# An antibody Fv against archaeal ribosomal protein uS8

Let's begin with the surface that this antibody covered on its target, the archaeal small ribosomal subunit protein uS8. A helix rich in charged side chains ran through the middle. On one side lay strands bearing aromatic rings and glutamates, and on the other a short strand and a second helix.

The target sequence: MRHDLLNDALVTLRHADQHGQGEVALAPASHLIGEVLRILREHHYVEEFTFVPTGRGGKYDVKLSRRINSCGVIKPRIAVPHRELERYESRFLPAQDFGLLVLSTNRGVITHQQARELKLGGRLIAYVY

The starting heavy and light chains: VH: QVQLVQSGAEVKKPGASVKVSCKASGYIFIYYYMHWVRQAPGQGLEWMGRILPLIGLTKYAPRLQDRVTMTRDTSTSTVYMELSSLRSEDTAVYYCARDLTTGSNYWGQGTTVTVSS VL: DVVMTQSPLSLPVTLGQPASISCKSSQSLLPGTGLNLLNWFQQRPGQSPRRLIYWTSKRASGVPDRFSGSGSGTDFTLKISRVEAEDVGVYYCMQDLQYPLTFGQGTRLEIK

Every structure and binding outcome here was computed, and none has been checked by experiment. Numbering is sequential along each chain and follows no antibody scheme. I label the antibody's residues heavy or light, and all others belong to the target.

## 1. Heavy Tyr32 and Tyr33

We start in CDR-H1 with heavy p.Tyr32Asp + p.Tyr33Lys. Heavy Tyr32 lay against target Arg41 and hydrogen-bonded to it, while heavy Tyr33 rested on Glu42 and hydrogen-bonded to Gln114.

Our model estimated that the pair greatly diminished binding. No reliable complex emerged. The new charges looked complementary to the target's, but probably could not replace two packed rings.

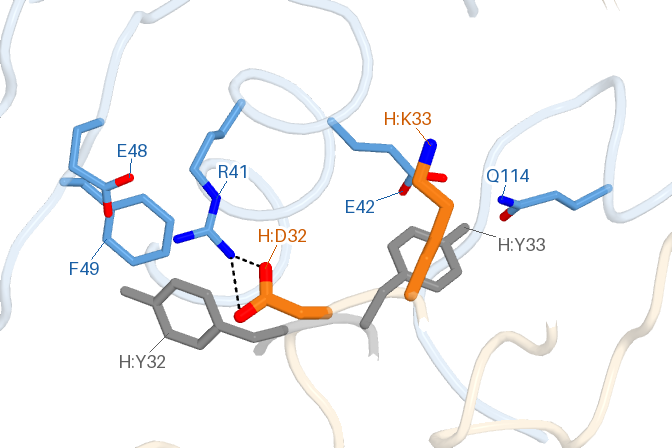
Heavy p.Tyr32Asp + p.Tyr33Lys near target Arg41, Glu42 and Gln114, with old side chains gray, new ones orange and target residues blue. The close-ups each come from a single predicted structure, whose polar contacts are dashed; the description keeps to bonds found in a majority of the models.

## 2. Heavy Ile55 and Arg98

Next came heavy p.Ile55Val + p.Arg98Leu. Heavy Ile55 met target Arg107 through packing and a backbone hydrogen bond, whereas heavy Arg98 only grazed Glu48.

Following these changes, the antibody was predicted to bind less tightly. Its placement was uncertain, and either change could have been responsible.

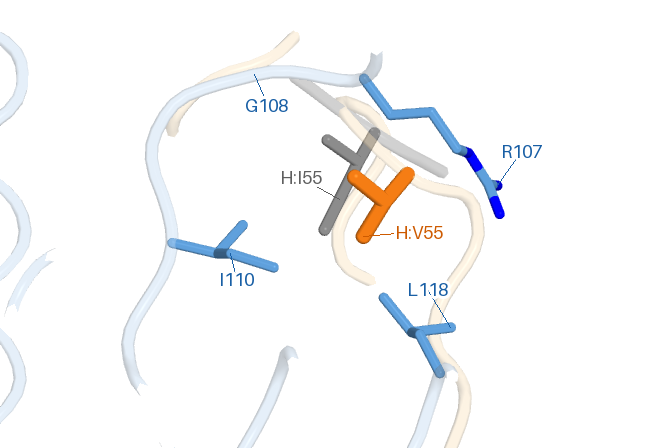
Heavy p.Ile55Val beside target Arg107 and Gly108.

## 3. Heavy Tyr31 and light Thr33

Now consider heavy p.Tyr31Ser + light p.Thr33Ile. Heavy Tyr31 sat against target Gly34 and Phe49, hydrogen-bonded to Tyr60 and made a backbone hydrogen bond to Arg41. Light Thr33 just brushed Arg67.

This variant's predicted engagement with the target faded sharply, leaving no trustworthy pose. I suspect the missing ring, although the pair could not establish that.

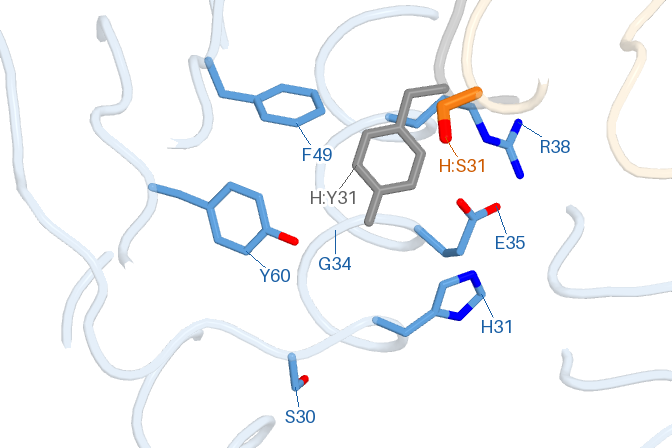
Heavy p.Tyr31Ser among target Gly34, Phe49 and Tyr60.

## 4. Heavy Tyr31

Heavy p.Tyr31Ala, on its own, removed that same ring from target Gly34, Phe49 and Tyr60.

With this change, the starting design was expected to remain by far the better binder. The variant could not be placed with confidence, suggesting that this tyrosine served as an anchor.

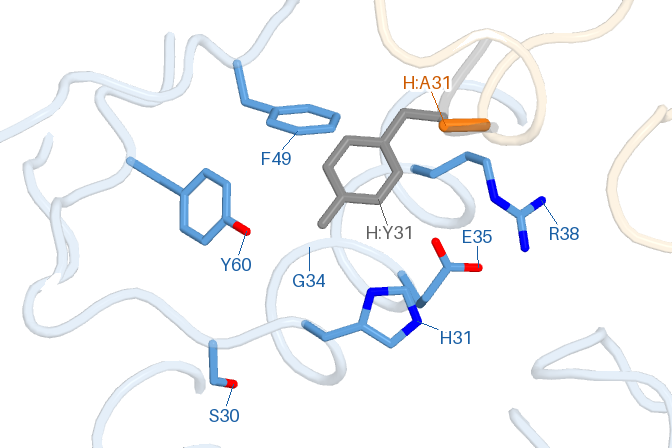
Heavy p.Tyr31Ala facing target Gly34, Phe49 and Tyr60.

## 5. Light Thr33 and Trp55

Light p.Thr33Glu + p.Trp55Tyr replaced the threonine skimming target Arg67 and a CDR-L2 tryptophan lying across His44 and Glu47.

Our calculations indicated that the pair strongly disfavored complex formation. They gave no dependable structure. A smaller ring may have covered too little surface, or the added acid may have suited its surroundings poorly.

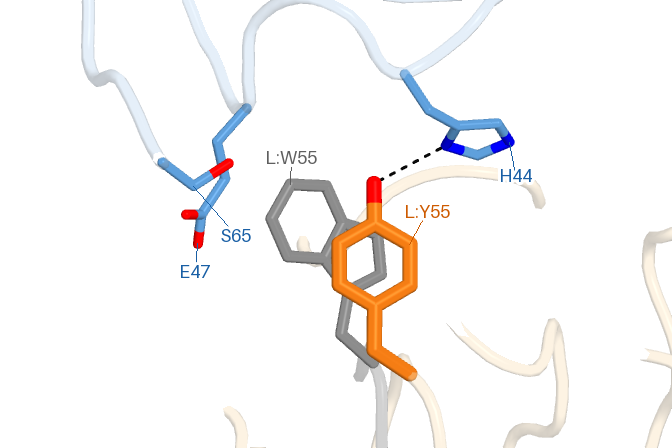
Light p.Trp55Tyr near target His44, Glu47 and Ser65.

## 6. Light Leu37 and Leu38

Light p.Leu37Tyr + p.Leu38Val altered two neighbors in CDR-L1. The first leaned on target His44, and the second had no lasting target contact.

Our model estimated that these changes diminished binding. Crowding by the tyrosine was one possibility, but the pose was too uncertain to tell. The starting design remained the best design so far.

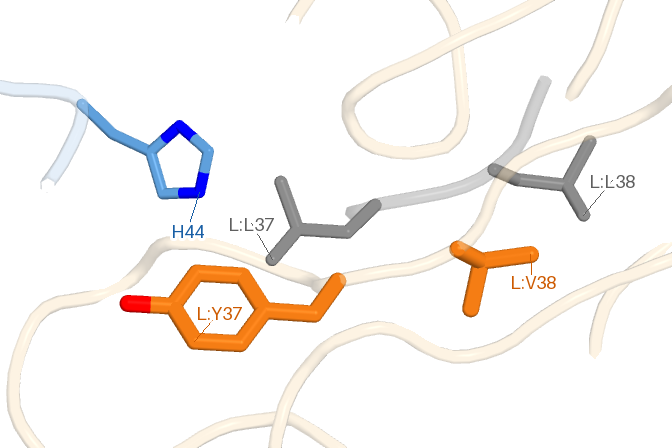
Light p.Leu37Tyr + p.Leu38Val with target His44.

## 7. Heavy Asp99 and light Thr33

Then came heavy p.Asp99Asn + light p.Thr33Lys. Heavy Asp99, in CDR-H3, formed a salt bridge with target Arg41, and light Thr33 hardly reached Arg67.

Following these changes, the antibody was predicted to bind more tightly, and both were carried forward. Heavy Asn99 only skimmed Arg41, Glu42 and Glu48, while light Lys33 packed against Tyr45. Target His44 gained packing from heavy Thr102 and a hydrogen bond from light Trp55. Together these contacts may have outweighed the lost salt bridge, though neither change was tested alone.

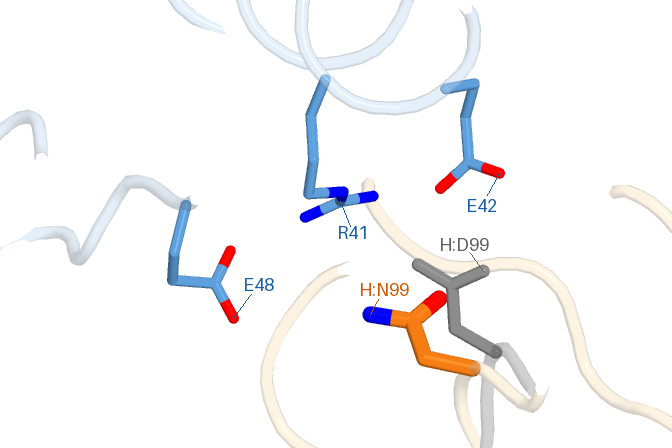
Heavy p.Asp99Asn near target Arg41, Glu42 and Glu48.

## 8. Heavy Arg98

On that background, heavy p.Arg98Gln replaced the arginine at the base of CDR-H3, which scarcely met target Glu48.

The variant's modelled engagement fell steeply, and no convincing complex formed. So faint a contact could not explain this. Perhaps the arginine supported the loop's shape, which would also fit the earlier leucine variant.

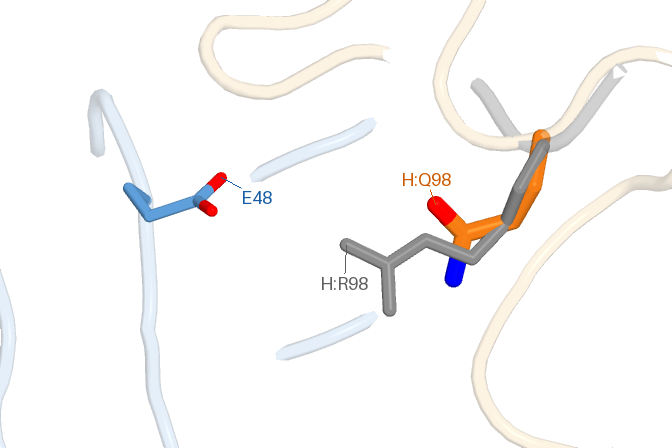
Heavy p.Arg98Gln with target Glu48.

## 9. Heavy Ile30

Heavy p.Ile30Thr changed a CDR-H1 residue in glancing contact with target Arg38.

With this change, the best design so far was expected to be outperformed, so the threonine stayed. It hydrogen-bonded to Glu35. A small hydroxyl-bearing side chain probably suited this charged face of the helix better than a hydrocarbon did.

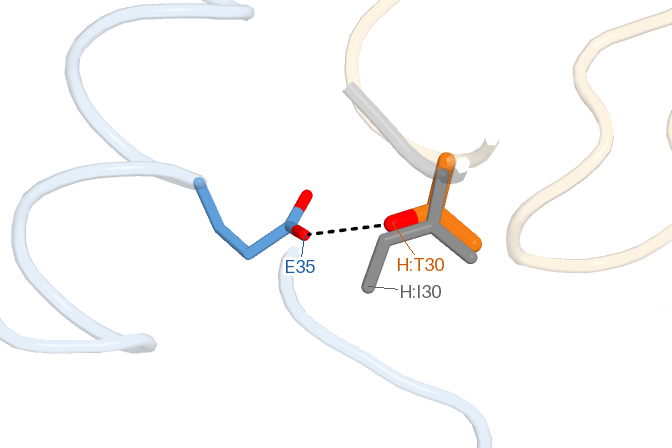
Heavy p.Ile30Thr beside target Glu35.

## 10. Heavy Gly103, light Thr56 and light Leu97

Three alanines arrived together in heavy p.Gly103Ala + light p.Thr56Ala + light p.Leu97Ala. The glycine brushed target Arg41, Glu47 and Glu48, while neither light residue consistently met the target.

Our calculations indicated that the trio favored complex formation, and all three were kept. None of the alanines held a steady target contact. Elsewhere, light Lys33 gained a backbone hydrogen bond to Arg67, but light Lys58 approached the like-charged Lys63. Heavy Ser104 lost its backbone hydrogen bond to Glu48, and light Trp55 its bond to His44. These mixed shifts left the gain unexplained.

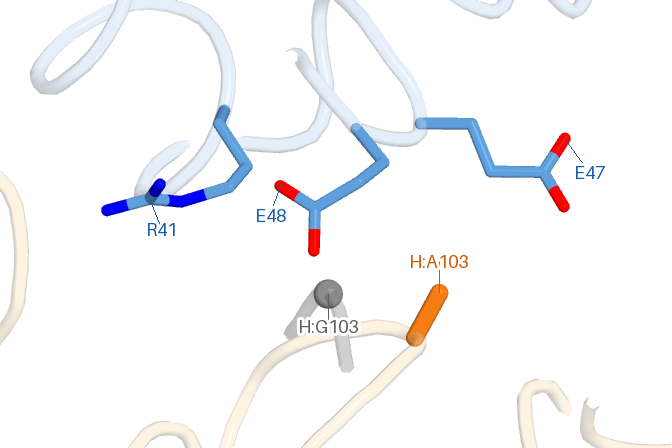
Heavy p.Gly103Ala near target Arg41, Glu47 and Glu48.

## 11. Heavy Leu54 and light Pro31

Next was heavy p.Leu54Asn + light p.Pro31Asn. The leucine, in CDR-H2, rested on target Glu35 and Gly108. The proline had no regular partner on the target.

Our model estimated that the pair boosted binding, making this the best design so far. Heavy Asn54 hydrogen-bonded to Glu35, and light Asn31 grazed His44. Light Lys33 added packing on His44 and Arg67 and a hydrogen bond to the His43 backbone, while light Lys58 no longer sat close to Lys63. A polar partner for the glutamate, a resettled CDR-L1, or both may have helped.

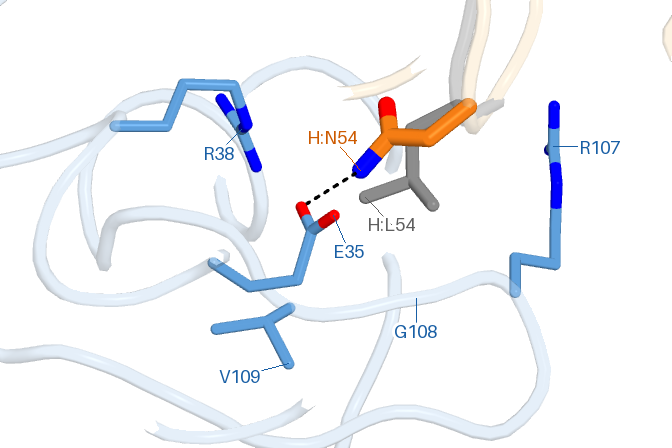
Heavy p.Leu54Asn among target Glu35, Arg38 and Gly108.

## 12. Heavy Thr30, Tyr31 and Ile55

Now take heavy p.Thr30Arg + p.Tyr31Gln + p.Ile55Trp. By then, heavy Thr30 only brushed target Glu35 and Arg38. Heavy Tyr31 packed against Gly34, Glu35, Phe49 and Tyr60, and heavy Ile55 against Arg107 and Gly108, both retaining their hydrogen bonds.

Following these changes, the antibody was predicted to bind far less tightly. Heavy Arg30 reached His31. Heavy Gln31 kept both hydrogen bonds but packed only on Phe49. Heavy Trp55 kept its packing but lost the backbone bond to Arg107, and heavy Leu57 came away from Gln114 and Leu118. The cost may have been spread across both loops.

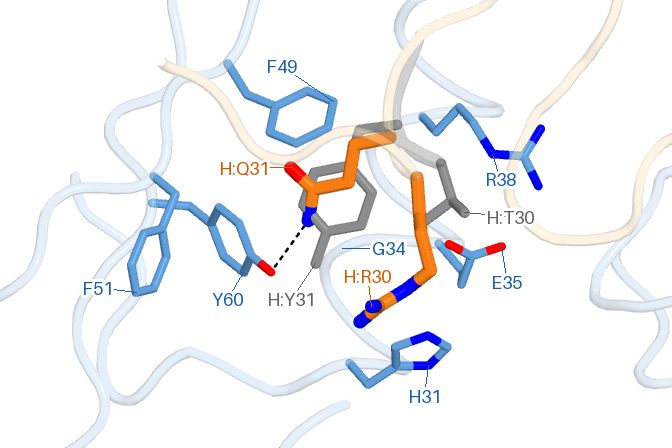
Heavy p.Thr30Arg + p.Tyr31Gln near target His31, Phe49 and Tyr60.

## 13. Heavy Leu57

Heavy p.Leu57Val shortened the CDR-H2 side chain lying on target Gln114 and Leu118, in the second helix.

This variant's predicted engagement remained about steady, and the leucine was retained. Valine hardly reached either residue, suggesting that this packing contributed little.

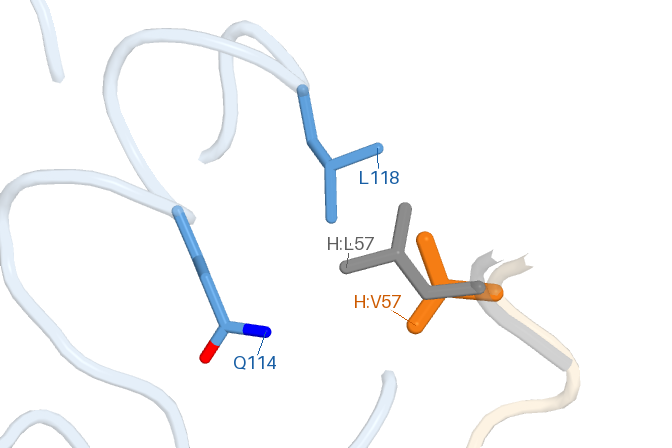
Heavy p.Leu57Val beside target Gln114 and Leu118.

## 14. Heavy Tyr31 and Ala103

Heavy p.Tyr31His + p.Ala103Tyr exchanged the ring nestled against target Gly34, Glu35, Phe49 and Tyr60, and enlarged an alanine that just touched Glu47.

With these changes, the best design so far was expected to remain the better binder. Heavy Tyr103 packed on Glu47 and Glu48, but heavy His31 kept only the Phe49 packing and the backbone bond to Arg41. Histidine probably filled the tyrosine's site incompletely, although the added bulk in CDR-H3 could also have mattered.

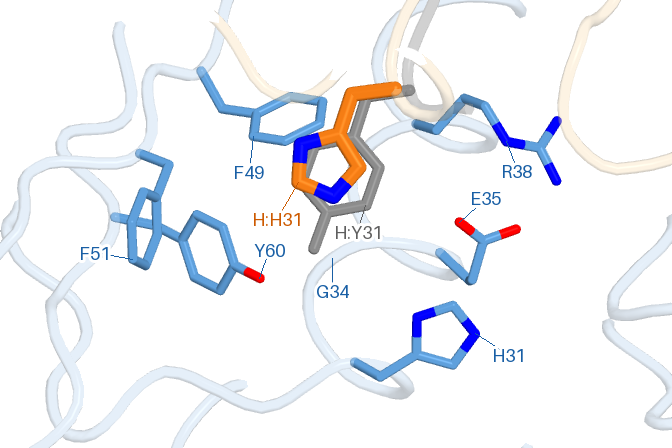
Heavy p.Tyr31His among target Gly34, Glu35, Phe49 and Tyr60.

## 15. Heavy Tyr33 and Ile55

Heavy p.Tyr33Val + p.Ile55Asn replaced the ring on target Glu42 and the isoleucine against Arg107 and Gly108.

Our calculations indicated that the pair strongly disfavored complex formation, and it was dropped. With no credible pose, lost packing at either position remained only a plausible explanation.

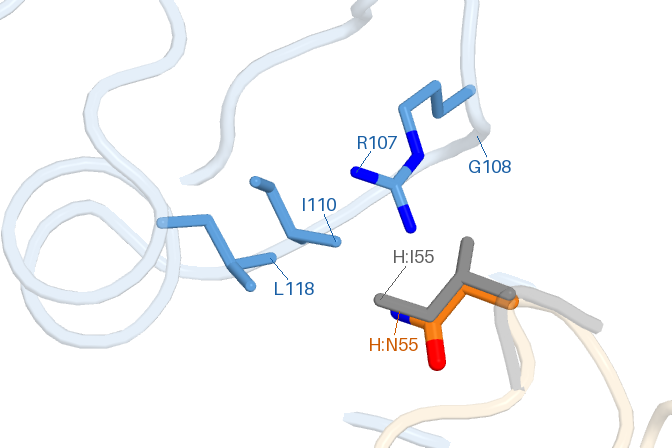
Heavy p.Ile55Asn, overlaid on the earlier design's pose, near target Arg107 and Gly108.

## What this target wants from a binder

The overall best was variant 11, predicted to bind far better than the start. It carried heavy p.Ile30Thr + p.Leu54Asn + p.Asp99Asn + p.Gly103Ala and light p.Pro31Asn + p.Thr33Lys + p.Thr56Ala + p.Leu97Ala.

Its sequences: VH: QVQLVQSGAEVKKPGASVKVSCKASGYIFTYYYMHWVRQAPGQGLEWMGRILPNIGLTKYAPRLQDRVTMTRDTSTSTVYMELSSLRSEDTAVYYCARNLTTASNYWGQGTTVTVSS VL: DVVMTQSPLSLPVTLGQPASISCKSSQSLLNGKGLNLLNWFQQRPGQSPRRLIYWASKRASGVPDRFSGSGSGTDFTLKISRVEAEDVGVYYCMQDAQYPLTFGQGTRLEIK

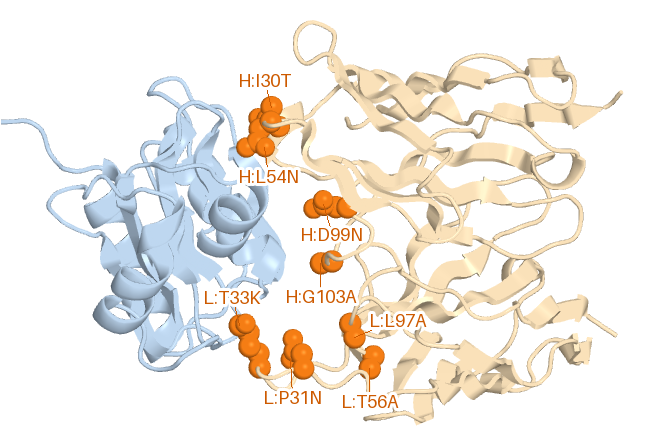
The whole final complex, with the target pale blue, the antibody pale orange and side chains that differ from the start as orange spheres.

So what should you take away? Most clearly, the predictions favored heavy Tyr31, with its ring against target Gly34 and Phe49 and its hydrogen bond to Tyr60, and heavy Arg98, despite its faint contact. They also favored small polar partners near target Glu35: heavy Thr30 and, as one of a pair, heavy Asn54.

With less certainty, because the changes came in groups, they favored aromatic heavy Tyr32 and Tyr33 over Arg41 and Glu42, and hydrophobic heavy Ile55 against Arg107. In the preferred design, the long, basic light Lys33 joined light Leu35 and Leu37 around target His44. Light Tyr54, Trp55 and Lys58 offered Glu47 a hydrogen bond, aromatic packing and a salt bridge.

The predictions tolerated valine at heavy position 57 and, in combination, the loss of the heavy Asp99 salt bridge. They argued against replacing heavy Arg98, or trading the interface's large aromatic rings for smaller or charged side chains.